The target is BAG family molecular chaperone regulator 1.

Target sequence: MCGQHRYGNEKHDLHVTPQQGSSEPIVQDLAQVVEEATGVPLPFQKLIFKGQSLKEMEKPLSAVGIQNGCRVMLIGKKNRPEEEVELKKLKSLEKSVEKIADQLEELNKELIGIQQGFLAKDLQAEALCKLDRKVKATIEQFMKILEEIDALVLPENFKDSRLKRKGLVKRVQALLAECDTVEQNICQEAEQLQSTNLALAK

Starting binder sequence: QRERRRKRYRAFERFMDWWQRRRENGEPIDEDDIRQAARQFIRLWFADDEDEEEIEATARVLADILRDNDGGDDLRFPEIRIR

Backbone model:
Amino acid sequence: MCGQHRYGNEKHDLHVTPQQGSSEPIVQDLAQVVEEATGVPLPFQKLIFKGQSLKEMEKPLSAVGIQNGCRVMLIGKKNRPEEEVELKKLKSLEKSVEKIADQLEELNKELIGIQQGFLAKDLQAEALCKLDRKVKATIEQFMKILEEIDALVLPENFKDSRLKRKGLVKRVQALLAECDTVEQNICQEAEQLQSTNLALAK
Amino acid sequence: QRERRRKRYRAFERFMDWWQRRRENGEPIDEDDIRQAARQFIRLWFADDEDEEEIEATARVLADILRDNDGGDDLRFPEIRIR
Repeated sequence: MCGQHRYGNEKHDLHVTPQQGSSEPIVQDLAQVVEEATGVPLPFQKLIFKGQSLKEMEKPLSAVGIQNGCRVMLIGKKNRPEEEVELKKLKSLEKSVEKIADQLEELNKELIGIQQGFLAKDLQAEALCKLDRKVKATIEQFMKILEEIDALVLPENFKDSRLKRKGLVKRVQALLAECDTVEQNICQEAEQLQSTNLALAK
Repeated sequence: QRERRRKRYRAFERFMDWWQRRRENGEPIDEDDIRQAARQFIRLWFADDEDEEEIEATARVLADILRDNDGGDDLRFPEIRIR
């Protein structure tokens, strides 16, 4: 198994099993097995069967007409060993980004709960303060990820790595914009709370 | 199976060399030349495939991919067989 993909245009006999709970394999199952066998990442695979590109990832292989013994052409990029190291770093950073994105989603849910007014006013002020600190920590985590991405040295011929880095940077920037929105909403809630307290004091 | 694999490797090498020379020289490739080269490669790739319609459709897809791909020297064409 190891080393078959070293020779480029190698033959791969693949067994494709459905995901747990499914009765038959789909195109995505095939693409996953192909990635494991060839090292070609799913987003950069071009799978061709009988003159058709396999684009519908959820379509069953039987519906495409793929049976035992069928040949599928893969057109993909050869990943050099040194590029594979950088791709692994980028995949690890991507997992970190999505973990932090889950944290941000939980912070947004917490803010919505505060806005619905389930807490007494003094508890709302404390909750907003804690939430603000959590959002600021989340922003710091994303900024650290951007620093790690920028530190990667990717030669121009590492095209898969450069494309993945570009997509990951865009993802983090979009998430930082979401952080800014949550932070702005926290500020608005805190100002409204303060205005209410001043009016009552009169 | 060895003889067929050797033919596929020779076809692969000729096709990639033709494509690489084209990129290095920067000359425009006529659309018919791209399709004809892709067709010959596909015939050698599926040596026992007699359906010309499928060969043409596959060659058309390959030609489209090559036109869209500016990183041609990294391309791989592993044979995938489903069991």

All structures and binding effects described here come from computational prediction, not laboratory measurement.

Would the binder bind better or worse after R81Q?

Neither; predicted binding is similar, so the starting design remains the parent sequence. Glutamine removes a positive charge near target R71 and preserves the binder strand's backbone hydrogen bonds to target H12 and L14. Those bonds may matter more than the charge.

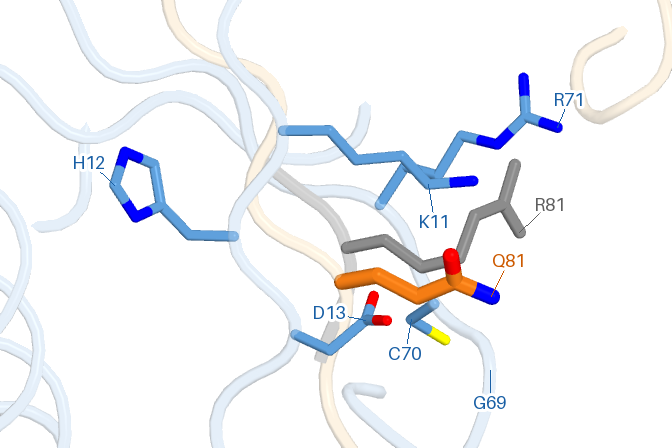
R81Q near target D13 and R71, with the old side chain gray, the new one orange and target residues blue. Here and below, any dashes link polar atoms that lie close in one sampled model; the text goes by what most predictions agree on, which may be fewer bonds.

Would you keep the F12Y variant or drop it?

Either would do, as predicted binding doesn't shift; the parent sequence stays. F12, in the binder's first helix, has no consistent target contact. Tyrosine touches target Y7 and G8 and hydrogen-bonds to the Y7 backbone, without evident benefit.

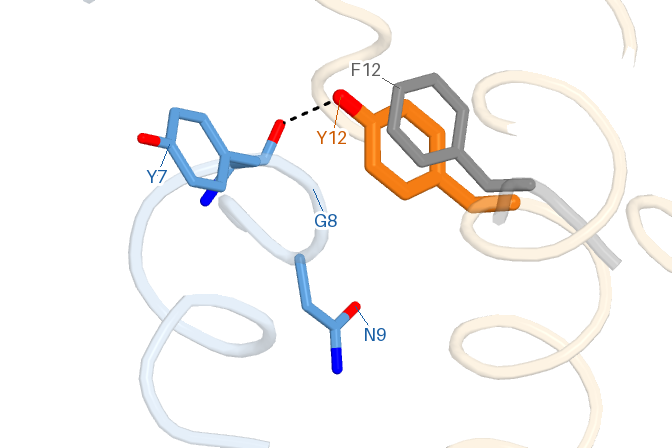
F12Y beside target Y7, G8 and N9.

Could F12M boost the binder's affinity for the target?

No, predicted binding stays level. Flexible methionine also reaches target Y7, but as with tyrosine, touching this loop seems insufficient.

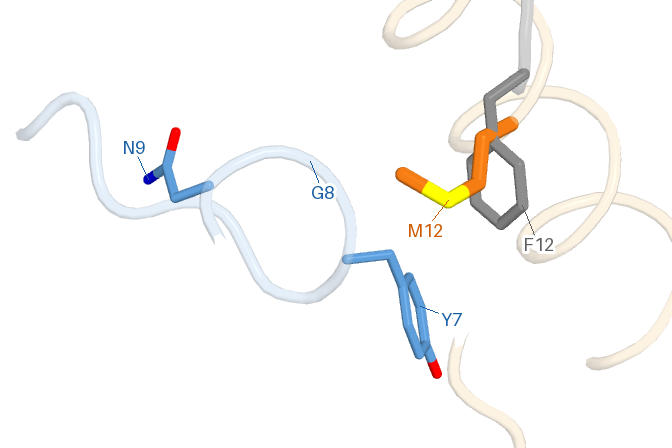
F12M with target Y7, G8 and N9.

Is binding lost with W45H?

No, it is predicted to be preserved. Tryptophan in the binder's second helix rests against target N9 and M73. The smaller histidine retains only M73, suggesting that the N9 contact is dispensable.

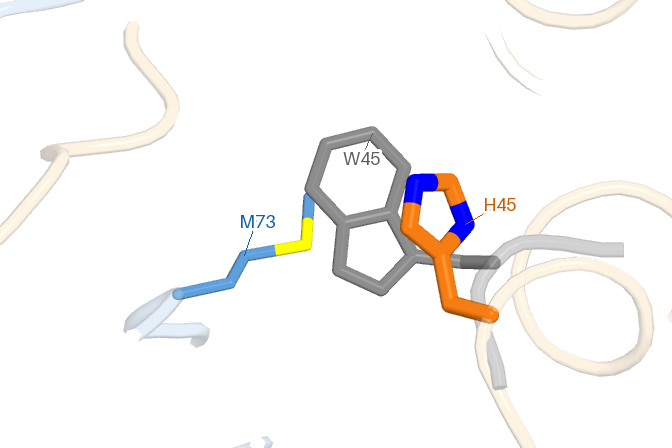
W45H near target M73, with the old binder overlaid on the new pose.

Does F46E strengthen binding to the target?

No, predicted binding stays about the same. The binder's second helix trades phenylalanine's hydrophobic contact with target M73 for a glutamate that only grazes M73 and R71. The ring apparently contributes little.

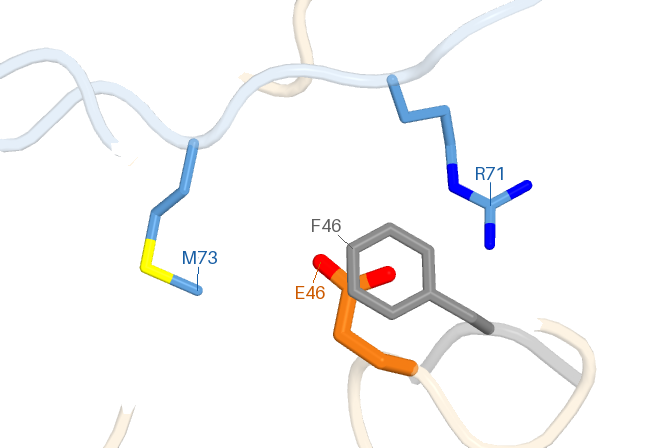
F46E beside target R71 and M73.

What is the expected binding outcome of D74T?

Probably unchanged binding. This binder loop position loses its salt bridge to target R80, and threonine meets target Y7 instead. Binder E50 gains a salt bridge to target K55, which may compensate.

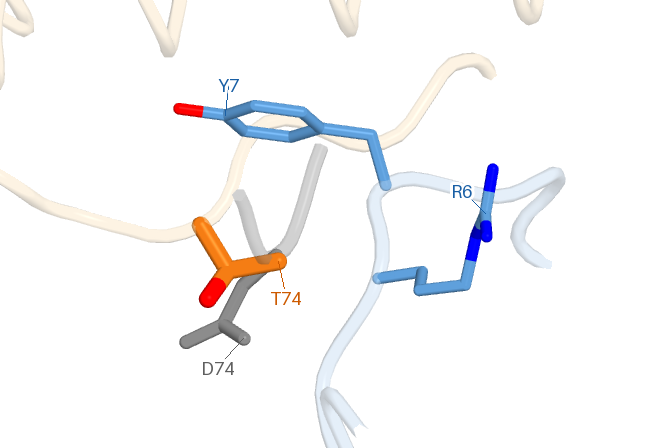
D74T near target R6 and Y7, with the old binder overlaid on the new pose.

After R81Y, would the binder hold the target more tightly or more loosely?

Neither, according to the prediction. Tyrosine replaces the charged strand residue with a ring lying against target K11, D13 and R71. The backbone bonds persist, and the extra surface brings no apparent advantage.

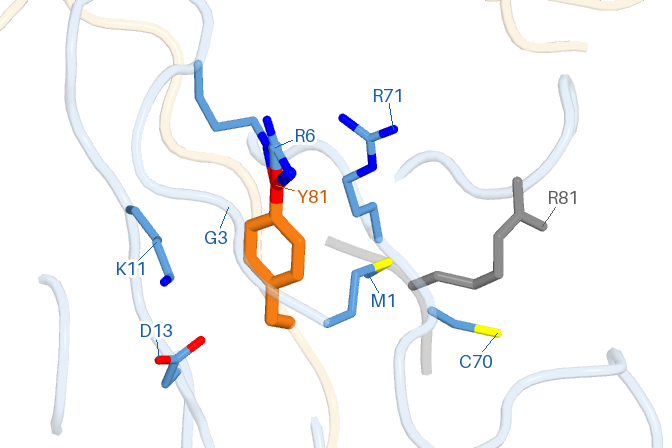
R81Y among target K11, D13 and R71, with the old binder overlaid on the new pose.

Would you keep or drop T58M?

Drop it; predicted binding suffers. T58, in the binder's third helix, hydrogen-bonds to the backbone of target G51. Methionine is longer and lacks the hydroxyl, so it may fit this turn poorly. The variant cannot be placed reliably on the target, leaving that explanation tentative.

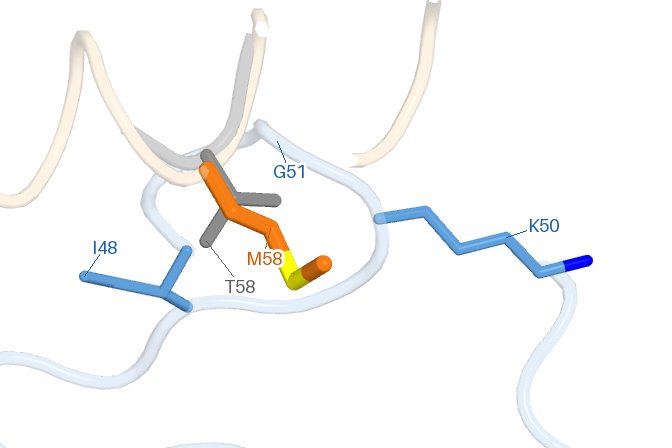
T58M near target I48, K50 and G51, with the variant overlaid on the earlier design's pose.

Could R81E raise affinity?

No, binding is expected to stay level. Reversing the charge exchanges a like-charge neighbor, target R71, for another, target D13. Every residue tried here keeps the backbone bonds, which plausibly explains the tolerance.

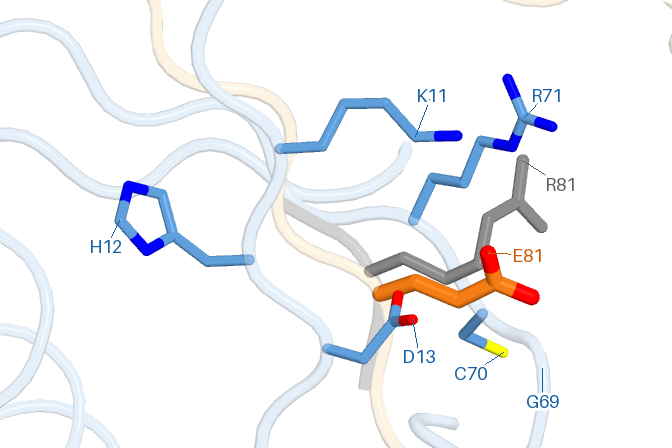
R81E with target K11, D13 and R71.

Is binding lost with P78S?

No, the prediction shows a gain, and this variant becomes the parent sequence. Proline in the binder's strand touches target L74 but has no amide hydrogen to donate. Serine keeps the contact and adds backbone hydrogen bonding with L74. Better strand pairing probably outweighs the contacts lost between binder W45 and target M73, and between binder R76 and target T38.

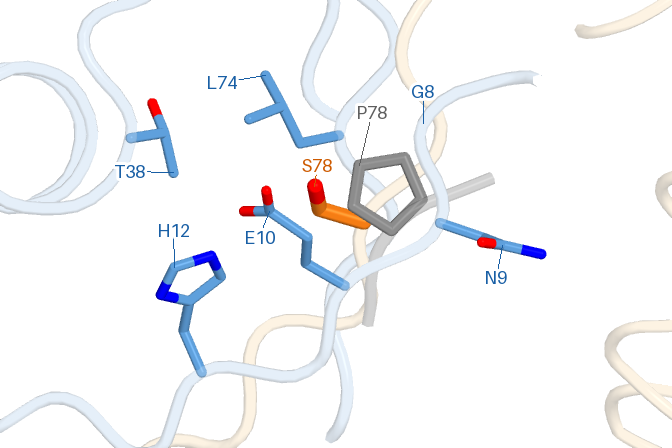
P78S among target E10, H12, T38 and L74.

Does I80V strengthen binding?

No, predicted binding is about that of the parent sequence, which is retained. The shorter valine loses touch with target H12 and L74 but still meets L14, V34 and V72 and keeps its backbone pairing with V72. Either branched side chain seems to suit this hydrophobic pocket.

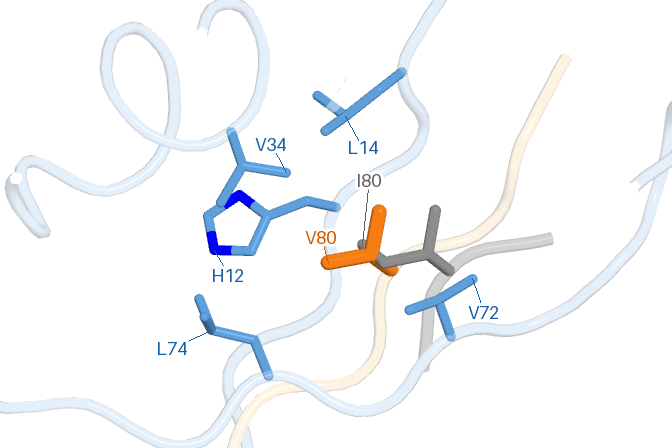
I80V among target L14, V34, V72 and L74, with the old binder overlaid on the new pose.

What outcome is expected from Q20L?

Probably no change in binding. Glutamine in the binder's first helix only brushes target Y7. Leucine makes fuller contact with the ring, but this seems to add little.

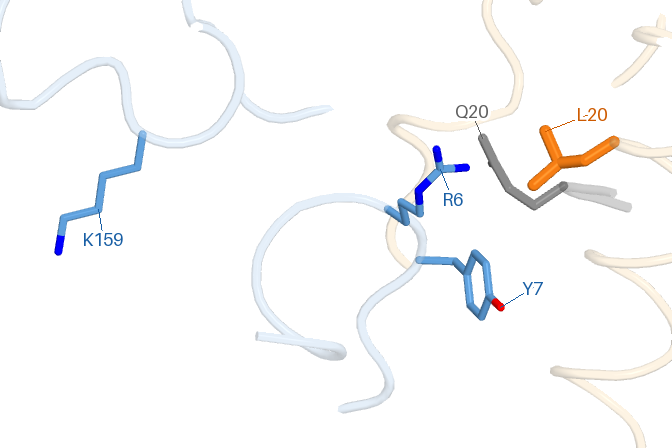
Q20L near target R6, Y7 and K159.

Would the binder fare better or worse with Q20W?

Neither; modelled binding is similar. Despite its size, tryptophan merely skims target R6, suggesting that this position lies at the interface's margin.

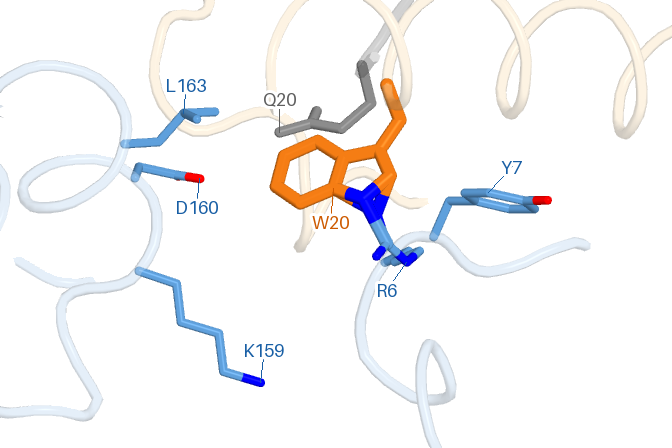
Q20W near target R6, Y7, K159 and D160.

Is R23I one to keep or drop?

Predicted binding is alike either way, and the parent sequence stands. Neither arginine nor isoleucine at this first-helix position holds a lasting target contact, which may be why the change goes unfelt.

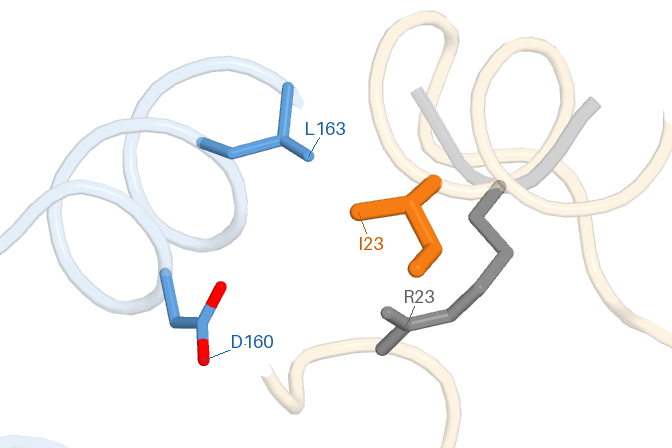
R23I with target D160 and L163.

Could F77Y boost affinity?

Yes, the predicted boost is large, making this the new parent sequence. Phenylalanine in the binder's strand lies against target M73 and I75, while tyrosine here retains only M73. Nearby, binder F41 reaches M73, and binder W45 meets target R71 and hydrogen-bonds to it through its own backbone. The second helix may therefore sit better, but the added hydroxyl shows no bond to the target, so the contacts don't fully explain the gain.

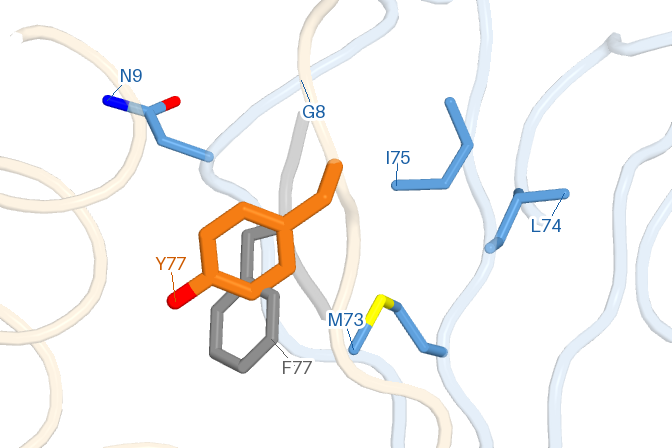
F77Y among target G8, N9, M73 and I75.

Is binding lost with V61L?

No, it is predicted to hold level, and the substitution is not carried forward. Valine in the binder's third helix touches target I48 and S53, and leucine extends to G51 and Q52 too. Binder T58 loses its bond to G51, however, possibly cancelling any benefit.

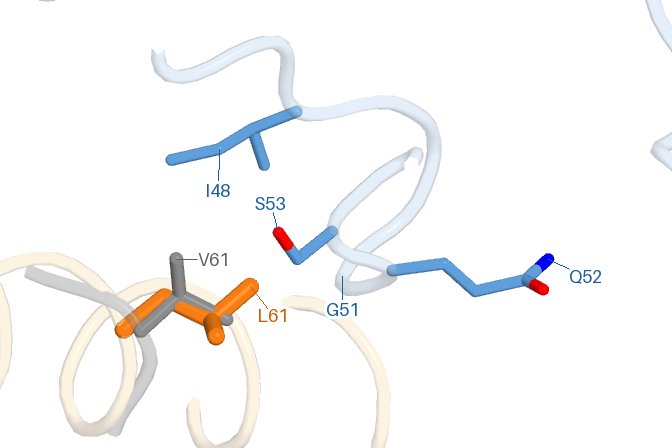
V61L beside target I48, G51, Q52 and S53.

Does R76Q strengthen binding?

Yes, predicted binding strengthens, and the substitution is kept. At the start of the binder's strand, both residues touch target Y7 and K78 and pair with the G76 backbone. Glutamine adds hydrogen bonds to the backbone of target R6 and G8, while binder F12, M16 and D17 engage target Y7. Its neutral amide may secure this loop better than a positive side chain near R6 and K78.

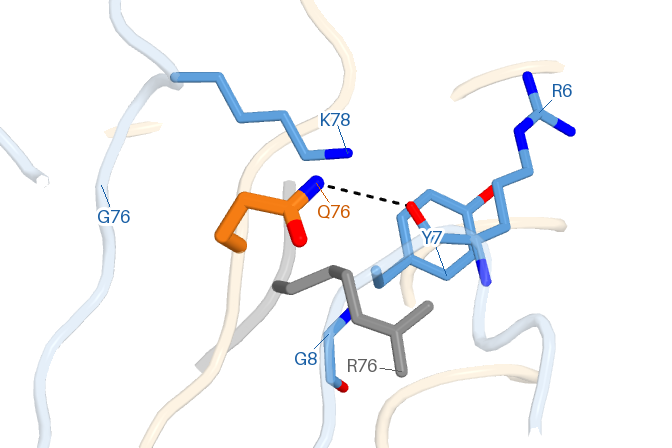
R76Q among target R6, Y7, G8, G76 and K78, with the old binder overlaid on the new pose.

Which design comes out best overall?

The one combining P78S, F77Y and R76Q, which is predicted to bind far better than the starting design, with a confidently modelled interface.

Final binder sequence: QRERRRKRYRAFERFMDWWQRRRENGEPIDEDDIRQAARQFIRLWFADDEDEEEIEATARVLADILRDNDGGDDLQYSEIRIR

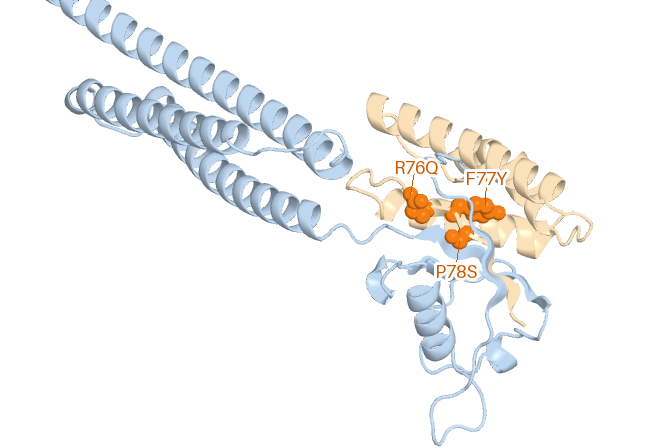
The final complex, with the target pale blue, the binder pale orange and side chains that differ from the start as orange spheres.

What does this target want from a binder?

The predictions favor a strand, binder positions 76 to 83, that pairs with target E10 to L14 on one side and G69 to G76 on the other. They favor glutamine at 76 to hydrogen-bond with the target's N-terminal loop, tyrosine at 77 against target M73, and serine at 78, where proline limits backbone pairing. Position 80 suits isoleucine or valine, while 81 accepts charged, polar or aromatic side chains.

The binder's helices support this strand, with F41 and W45 against target M73, and V61 and I65 against target I48 and I75, respectively. The predictions favor keeping threonine at 58 and avoiding methionine there, although its G51 bond is absent from the final model. Extra contact from binder positions 12, 20 or 61 alone brings no predicted gain.